The target is quinol monooxygenase YgiN, from Thermoactinomycetaceae.

Target sequence: MNTHFGMYVKFTSHKGKRDLLVKELLTAAKNLQSIEGCLLYIINSSSSDENTVWVTEVWESPEAHKASLLLEESKAAIERAKNLIISVESIELSTIGGKGL

Starting nanobody, numbered sequentially along the chain: EVQLVESGGGLVQPGGSLRLSCAASGFTFRSYALAWFRQAPGKEREFVAESKSPNIIKYGASVVGRFTMSRDDSKNTVYLQMNSLRAEDTAVYYCAAGLKGGDSNNPDYWGQGTLVTVSS

Predicted starting complex, target first:
């Protein structure tokens, strides 16, 4: 049975920087529309913590995700975002399926 | 007796790589989050990375995209793969452990540290 590589990613922003971080993440999501290995990339602001953004990601494989991080556009986006964030935490998952996939 | 023993530090050129290891003993490994911190001369200790499990990993902003933390529960060991090293990564790197569910910023146990020097 083929599963996909899923991630819940928590970004913690510096105070007052969450909206800028969301803008950067939305740009990243737009650029990923042409990347076949990315199946889902959804940006969510936390309703209860003004400094938290959650991203729901699904990739065809861990290798597809790793390859996307090696792109020069991805590296540049990470460098721009590092001044906006305190930390990034991820929970790696095996994505079984569901609506939206 | 709790022990956290770091290894793998050394001298490396900018752009280079190093892999740090931390072997743990004296506590139930699976009950603890393991973390890396670093302290550069004259600076406060800085959070680098944390692993609550092999699948739950957190990075500080200064290292995201360059460092990869991993955890092997069968060997009671955590690793830090450091790539694309820069001069500002020069520091003593400490392994730390805190109970899961506790305060991530205040680990219960600390290792002795291993020195990483990134020099042109």
């Amino acid at each position: 049975m083929n599963t996909h590589f899923g991630m819940y990613v928590k970004f913690t922003s510096h105070k007052g920087k969450r909206d800028l971080l969301v803008k950067e993440l939305l740009t990243a999501a737009k650029n990923l529309q042409s990347i076949e290995g990315c199946l889902l990339y959804i940006i969510n602001s936390s309703s209860s913590d003004e400094n938290t953004v959650w991203v729901t990601e699904v990739w065809e494989s861990p290798e597809a995700h790793k390859a996307s991080l090696l792109l020069e556009e991805s590296k540049a986006a990470i460098e721009r975002a590092k001044n906006l964030i305190i930390s990034v935490e991820s929970i790696e998952l095996s994505t079984i399926g569901g609506k939206g996939l | 007796e709790v022990q956290l023993v770091e290894s793998g530090g050394g001298l490396v050129q900018p752009g280079g790589s190093l892999r740090l290891s931390c072997a743990a003993s004296g506590f139930t490994f699976r009950s603890y989050a393991l973390a890396w911190f670093r302290q550069a001369p004259g600076k406060e200790r800085e959070f680098v990375a944390e692993s609550k499990s092999p699948n739950i990993i957190k990075y500080g902003a200064s290292v995201v995209g360059r460092f990869t933390m991993s955890r092997d529960d069968s060997k009671n060991t955590v690793y830090l793969q450091m790539n694309s090293l820069r001069a500002e990564d020069t520091a003593v790197y400490y392994c730390a452990a805190g109970l899961k569910g506790g305060d991530s910023n205040n680990p219960d146990y600390w290792g002795q540290g291993t020195l990483v020097t990134v020099s042109s």

All structures here are predictions, and every verdict on binding comes from assessing those modelled interfaces, with nothing measured.

What happens if the binder's CDR2 loop takes three mutations at once: Ile56 to Arg, Ile57 to Arg and Lys58 to Asn?

Prediction: The variant ranks far lower than the starting design, with no reliable placement on the target. Originally, Ile56 rests against the target's Glu89 and Ile91, Lys58 lies along Ser87 and Glu89, and Ile57 forms a backbone hydrogen bond with Ser90. Adjacent arginines may be too bulky for this close approach to a target strand, though no single mutation can be blamed.

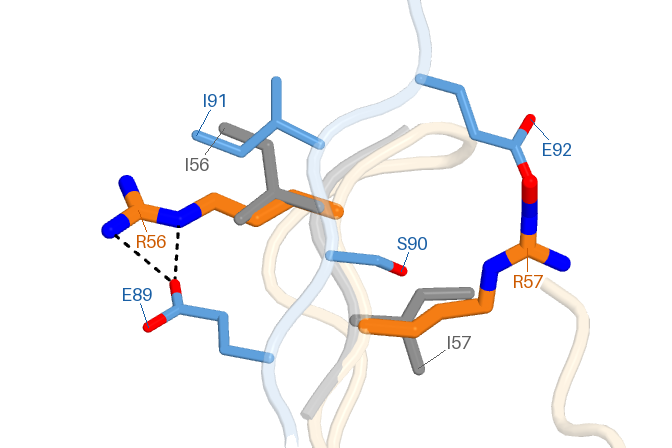
Binder Ile57 to Arg and Ile56 to Arg near target Glu89 to Glu92, with old side chains gray, new ones orange and target residues blue. Dashes in these pictures mark polar contacts in a single prediction; the text counts only contacts that most of the models share.

How does the binder fare with only Ile56 to Thr?

Prediction: It ranks about level with the starting design, which remains the running best. Threonine keeps the contact with the target's Glu89 and gives up Ile91. It branches close to the backbone, as isoleucine does, and that shared shape may be why the swap is tolerated.

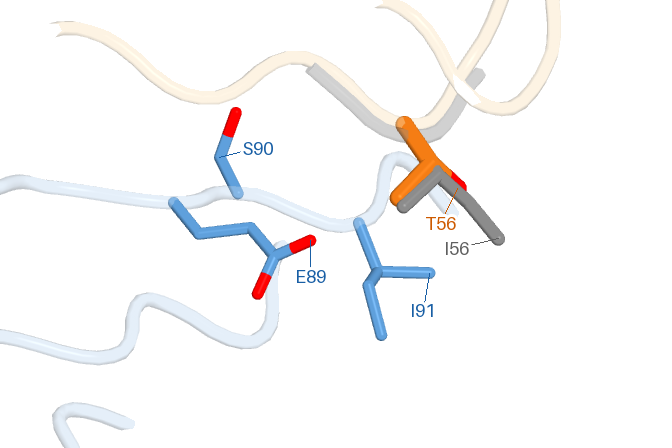
Ile56 to Thr, with target Glu89, Ser90 and Ile91.

What about Asn55 to Trp, one position earlier in CDR2?

Prediction: The effect is strongly negative. Asn55 hydrogen bonds through its backbone to the target's Glu92, whereas the tryptophan variant cannot be placed with confidence. Even a backbone contact needs room for the side chain, and the large indole ring may not fit here.

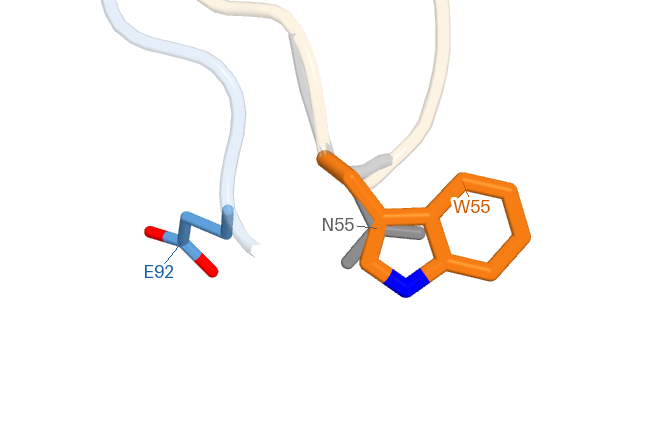
Asn55 to Trp laid onto the earlier design's pose, with target Glu92.

Where does the binder land with Ile57 to Leu, Lys58 to Glu and Tyr59 to Phe?

Prediction: It ranks worse than the running best. Binder positions 57 and 59 keep their backbone bonds to the target's Ser90 and Val88. Glu58 even adds a hydrogen bond to Ser87, and binder Asn55 now leans on Glu92. But Glu58 also puts a negative charge beside the target's Glu89, where lysine offered a positive one. That repulsion plausibly outweighs the gains.

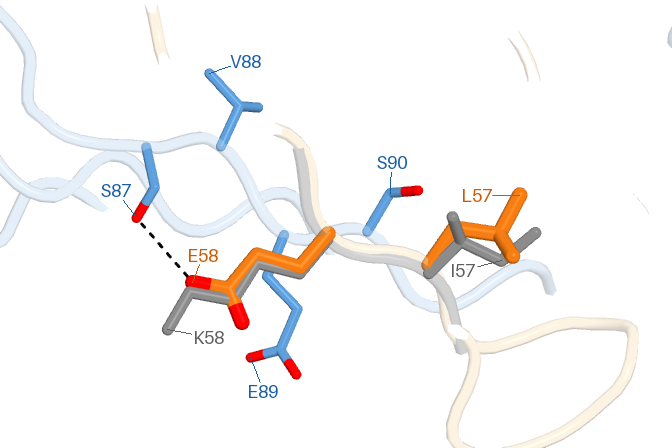
Lys58 to Glu and Ile57 to Leu, with target Ser87 to Ser90.

What comes of combining Ile56 to Val, Ile57 to Leu and Lys58 to Asp in the binder?

Prediction: The ranking is much lower, and the model finds no dependable binding position. Valine and leucine are mild substitutes for the isoleucines that meet the target's Glu89, Ile91 and Ser90. Aspartate is the likelier culprit, since it again replaces the lysine beside Glu89 with an acid.

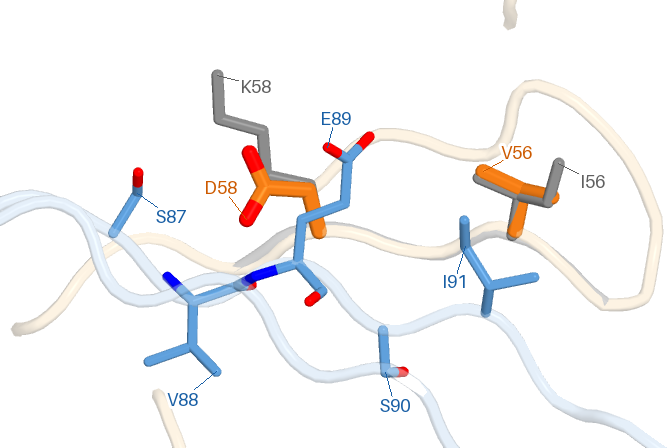
Lys58 to Asp and Ile56 to Val laid onto the earlier design's pose, with target Ser87 to Ile91.

Does it matter if the binder's Ile56 goes to Leu, its isomer?

Prediction: It does, as the design ranks far worse. Leucine still touches the target's Glu89 and Ile91, but the salt bridge from binder Lys52 to Glu89 disappears. Moving the branch point outward may disturb the fit around that glutamate. Being equally hydrophobic is evidently not enough.

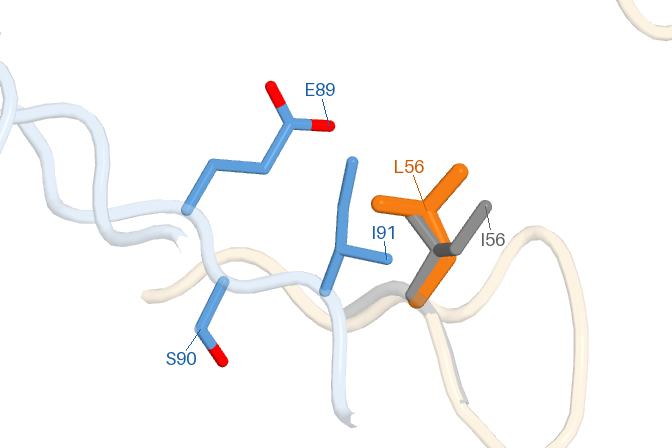
Ile56 to Leu, with target Glu89, Ser90 and Ile91.

How do the binder mutations Ile56 to Ala, Lys58 to His and Tyr59 to Asp play out?

Prediction: Their combined effect is sharply negative, leaving the complex too uncertain to read. Alanine has little bulk to offer the target's Glu89 and Ile91, histidine largely removes the positive charge near Glu89, and aspartate is a poor strand former at the position that pairs with Val88. Any of these could contribute.

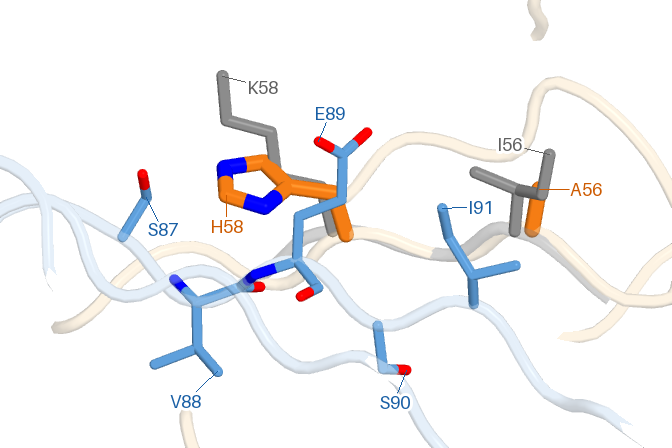
Lys58 to His and Ile56 to Ala laid onto the earlier design's pose, with target Ser87 to Ile91.

What if Leu34 to Met in CDR1 joins Asn55 to Arg and Ile56 to Thr?

Prediction: This design ranks below the running best. Binder position 34 stays off the interface, and Thr56 touches the target's Glu89 and Ile91. Arg55 keeps the backbone bond to Glu92, lies against that residue and forms a salt bridge with it. These contacts look favorable and do not explain the drop, so a new salt bridge is no guarantee of a higher rank.

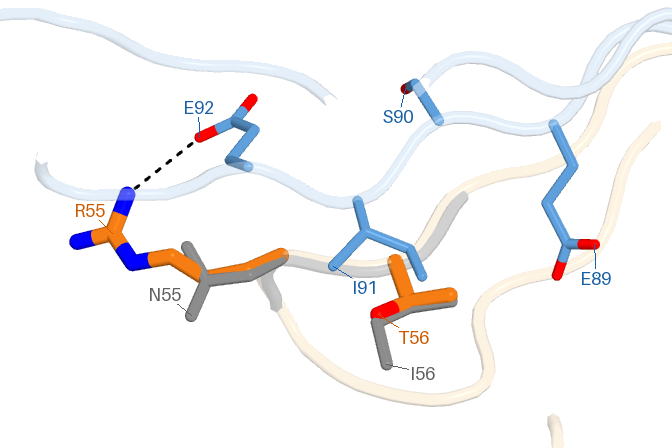
Asn55 to Arg and Ile56 to Thr, with target Glu89 to Glu92.

What does Ile56 to Met do in the binder?

Prediction: The predicted effect is negative. Methionine reaches the target's Ile91 but loses Glu89, the reverse of the neutral threonine swap. The comparison suggests that Glu89 is the more important partner for this position.

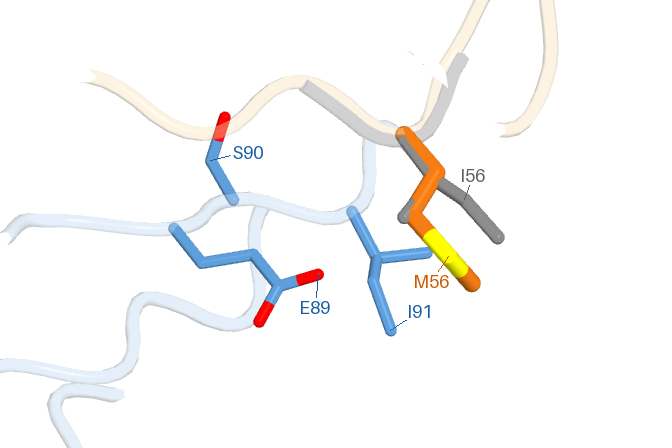
Ile56 to Met, with target Glu89, Ser90 and Ile91.

How does a binder carrying Lys52 to Leu, Ile56 to Ser and Tyr59 to Lys compare?

Prediction: It ranks worse. Leu52 cannot make the salt bridge to the target's Glu89, and Ser56 only grazes Glu89, Ser90 and Ile91. Lys59 preserves the backbone bond to Val88. Binder Glu50 no longer sits near Glu89, which should ease a repulsion but may simply reflect a looser fit.

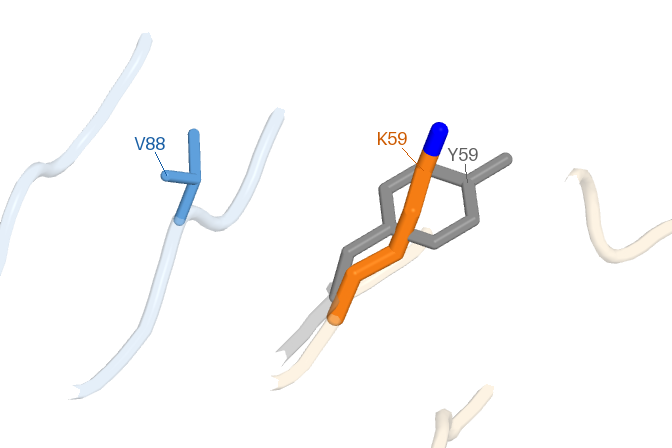
Tyr59 to Lys, with target Val88.

And the binder's Ile56 to Ser by itself?

Prediction: This too ranks lower. Serine again just brushes the target's Glu89, Ser90 and Ile91. Binder Lys52 loses its salt bridge to Glu89, and Glu50 is no longer close to that residue either. Serine is threonine without the methyl group, so position 56 seems to need some bulk to sit against the strand.

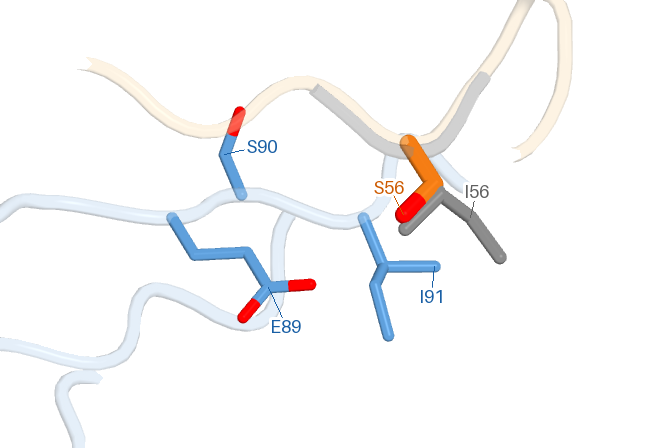
Ile56 to Ser, with target Glu89, Ser90 and Ile91.

What follows from Glu50 to Arg, Lys52 to Ile and Ile57 to Tyr, all in CDR2?

Prediction: The design ranks far worse and has no trustworthy docked position. Arg50 could in principle turn repulsion from the target's Glu89 into attraction. However, Ile52 gives up the existing salt bridge, and Tyr57 adds a large ring where the binder pairs with Ser90. Their separate effects cannot be untangled, and the starting design is still the running best.

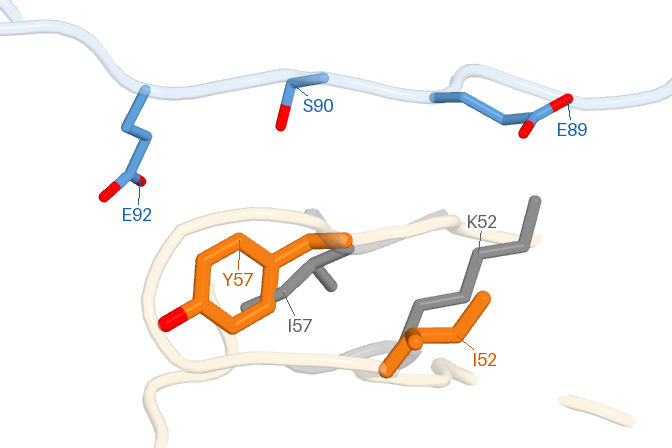
Ile57 to Tyr and Lys52 to Ile, with target Glu89, Ser90 and Glu92.

Over in CDR3, what is the effect of Lys100 to Ile?

Prediction: The effect is positive, and this variant becomes the running best. Neither lysine nor isoleucine makes lasting contact with the target. The only new feature is that the binder's framework Arg66 comes near the target's Lys82, a pairing of like charges. The contacts do not account for the gain, which may be indirect.

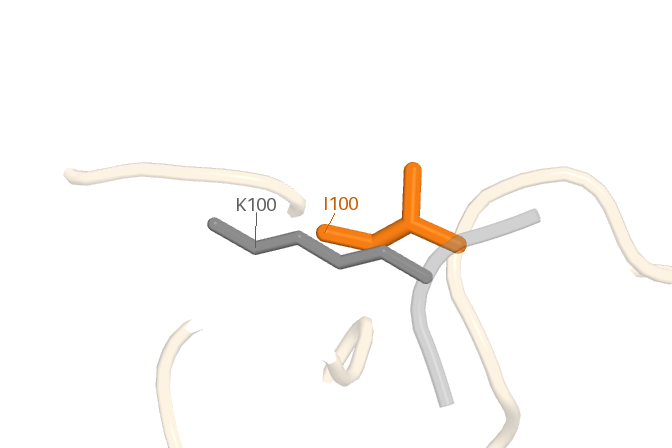
Lys100 to Ile, with no target residue close enough to be drawn.

With Ile100 in place, what do Asn55 to Asp, Ile57 to Thr and Tyr59 to Leu bring to the binder?

Prediction: The design ranks higher, and all three mutations are carried forward. The backbone bonds to the target's Glu92, Ser90 and Val88 survive, although Asp55 places a negative charge near Glu92. Threonine suits extended strands and may help the pairing, but the contacts show no clear source for the improvement.

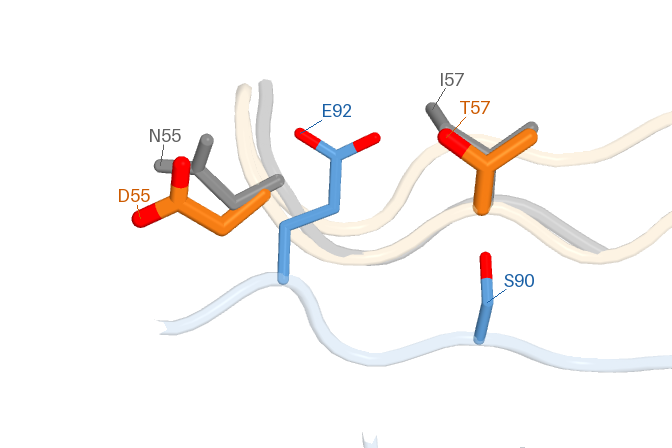
Asn55 to Asp and Ile57 to Thr, with target Ser90 and Glu92.

On this new background, how does the binder respond to Ile56 to Phe?

Prediction: It ranks far below the running best. Like methionine, phenylalanine touches the target's Ile91 and loses Glu89. The salt bridge from binder Lys52 also goes, as do the like-charge approaches of binder Glu50 to Glu89 and Asp55 to Glu92. Such widespread changes suggest that the large nonpolar ring shifts the loop.

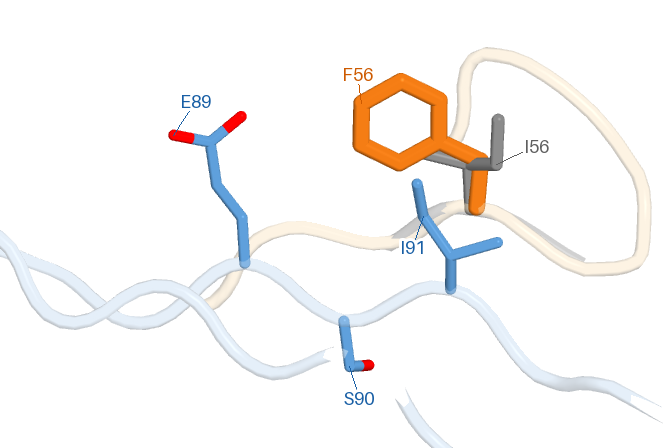
Ile56 to Phe, with target Glu89, Ser90 and Ile91.

What about Ser31 to Asp in CDR1, together with Ile56 to His and Leu59 to Phe?

Prediction: This combination ranks better and takes over as the running best. His56 lets go of the target's Ile91, but it rests against Glu89 and hydrogen bonds to it, which phenylalanine cannot do. Binder Thr57 gains a further hydrogen bond to Ser90, and Asp55 settles against Glu92 without the earlier charge conflict. Phe59 keeps the backbone bond to Val88, while Asp31 stays off the interface.

Binder Lys52 loses its salt bridge here as well, so that bridge is not essential. Histidine may take over the job of holding Glu89, though the credit belongs to the mutations as a group.

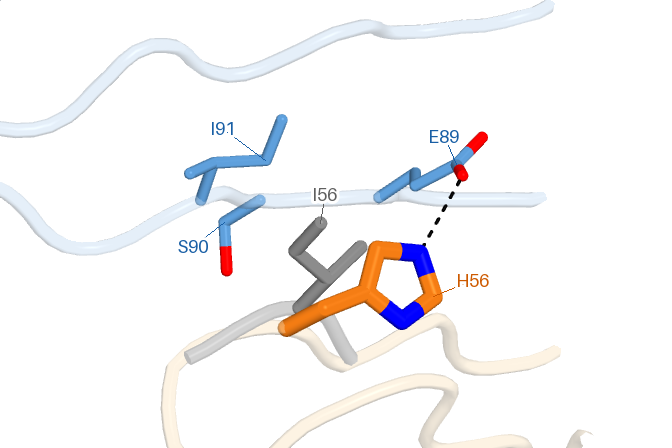
Ile56 to His, with target Glu89, Ser90 and Ile91.

What happens when the binder goes from there with Asp55 to Asn, His56 to Ser and Phe59 to Tyr?

Prediction: The effect is negative, so the running best stands. The backbone bonds to the target's Glu92 and Val88 remain, but Asn55 no longer nestles against Glu92. Ser56 loses the hydrogen bond to Glu89 and makes only faint contact with the strand. Its earlier showing alone makes serine the leading suspect.

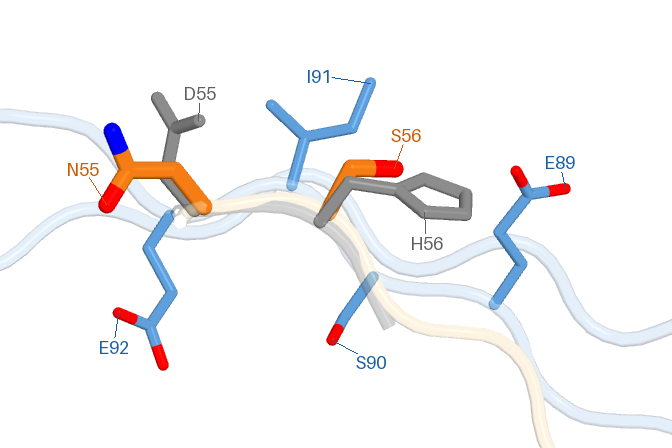
Asp55 to Asn and His56 to Ser, with target Glu89 to Glu92.

The best design overall carries Asp31, Asp55, His56, Thr57, Phe59 and Ile100. It ranks far higher than the starting nanobody, and its interface is predicted with confidence.

Final sequence: EVQLVESGGGLVQPGGSLRLSCAASGFTFRDYALAWFRQAPGKEREFVAESKSPDHTKFGASVVGRFTMSRDDSKNTVYLQMNSLRAEDTAVYYCAAGLIGGDSNNPDYWGQGTLVTVSS

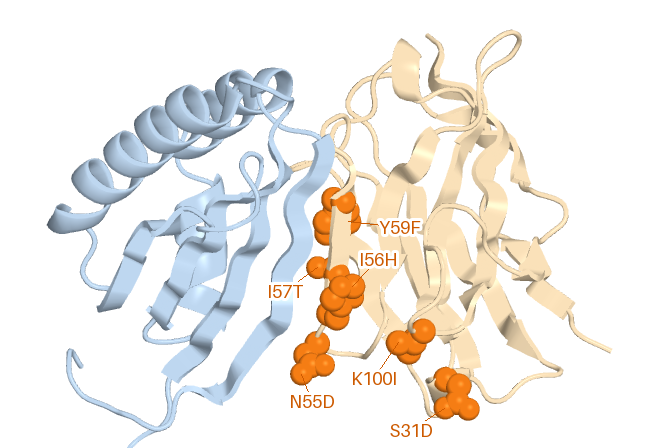
The whole final complex, with the target pale blue, the binder pale orange and side chains that differ from the start as orange spheres.

The predictions favor a binder that runs alongside the target's strand from Ile86 to Glu92. Backbone hydrogen bonds join binder positions 55, 57, 59 and 61 to Glu92, Ser90, Val88 and Ile86. The framework helps too: Ala61 sits against the target's Ile85 and Ile86, Val64 meets Val88, and Arg86 forms a salt bridge with Glu79 on a helix.

Among side chains, the predictions favor a compact residue at binder position 56 that stays firmly against the target's Glu89. Isoleucine and threonine serve, and the best design uses a hydrogen-bonding histidine. That design also has a small polar residue at 55, a threonine at 57 that can bond to Ser90, and lysine at 58 beside Glu89. Position 59 is more accommodating, with tyrosine, leucine and phenylalanine each appearing in a running best. Isoleucine is favored over lysine at 100, for reasons the interface does not reveal.

The modelled results argue against tryptophan at 55 and against serine, leucine, methionine or phenylalanine at 56. Acids at 58 and bulky arginine or tyrosine at 57 also look worth avoiding, although they were tried only alongside other mutations.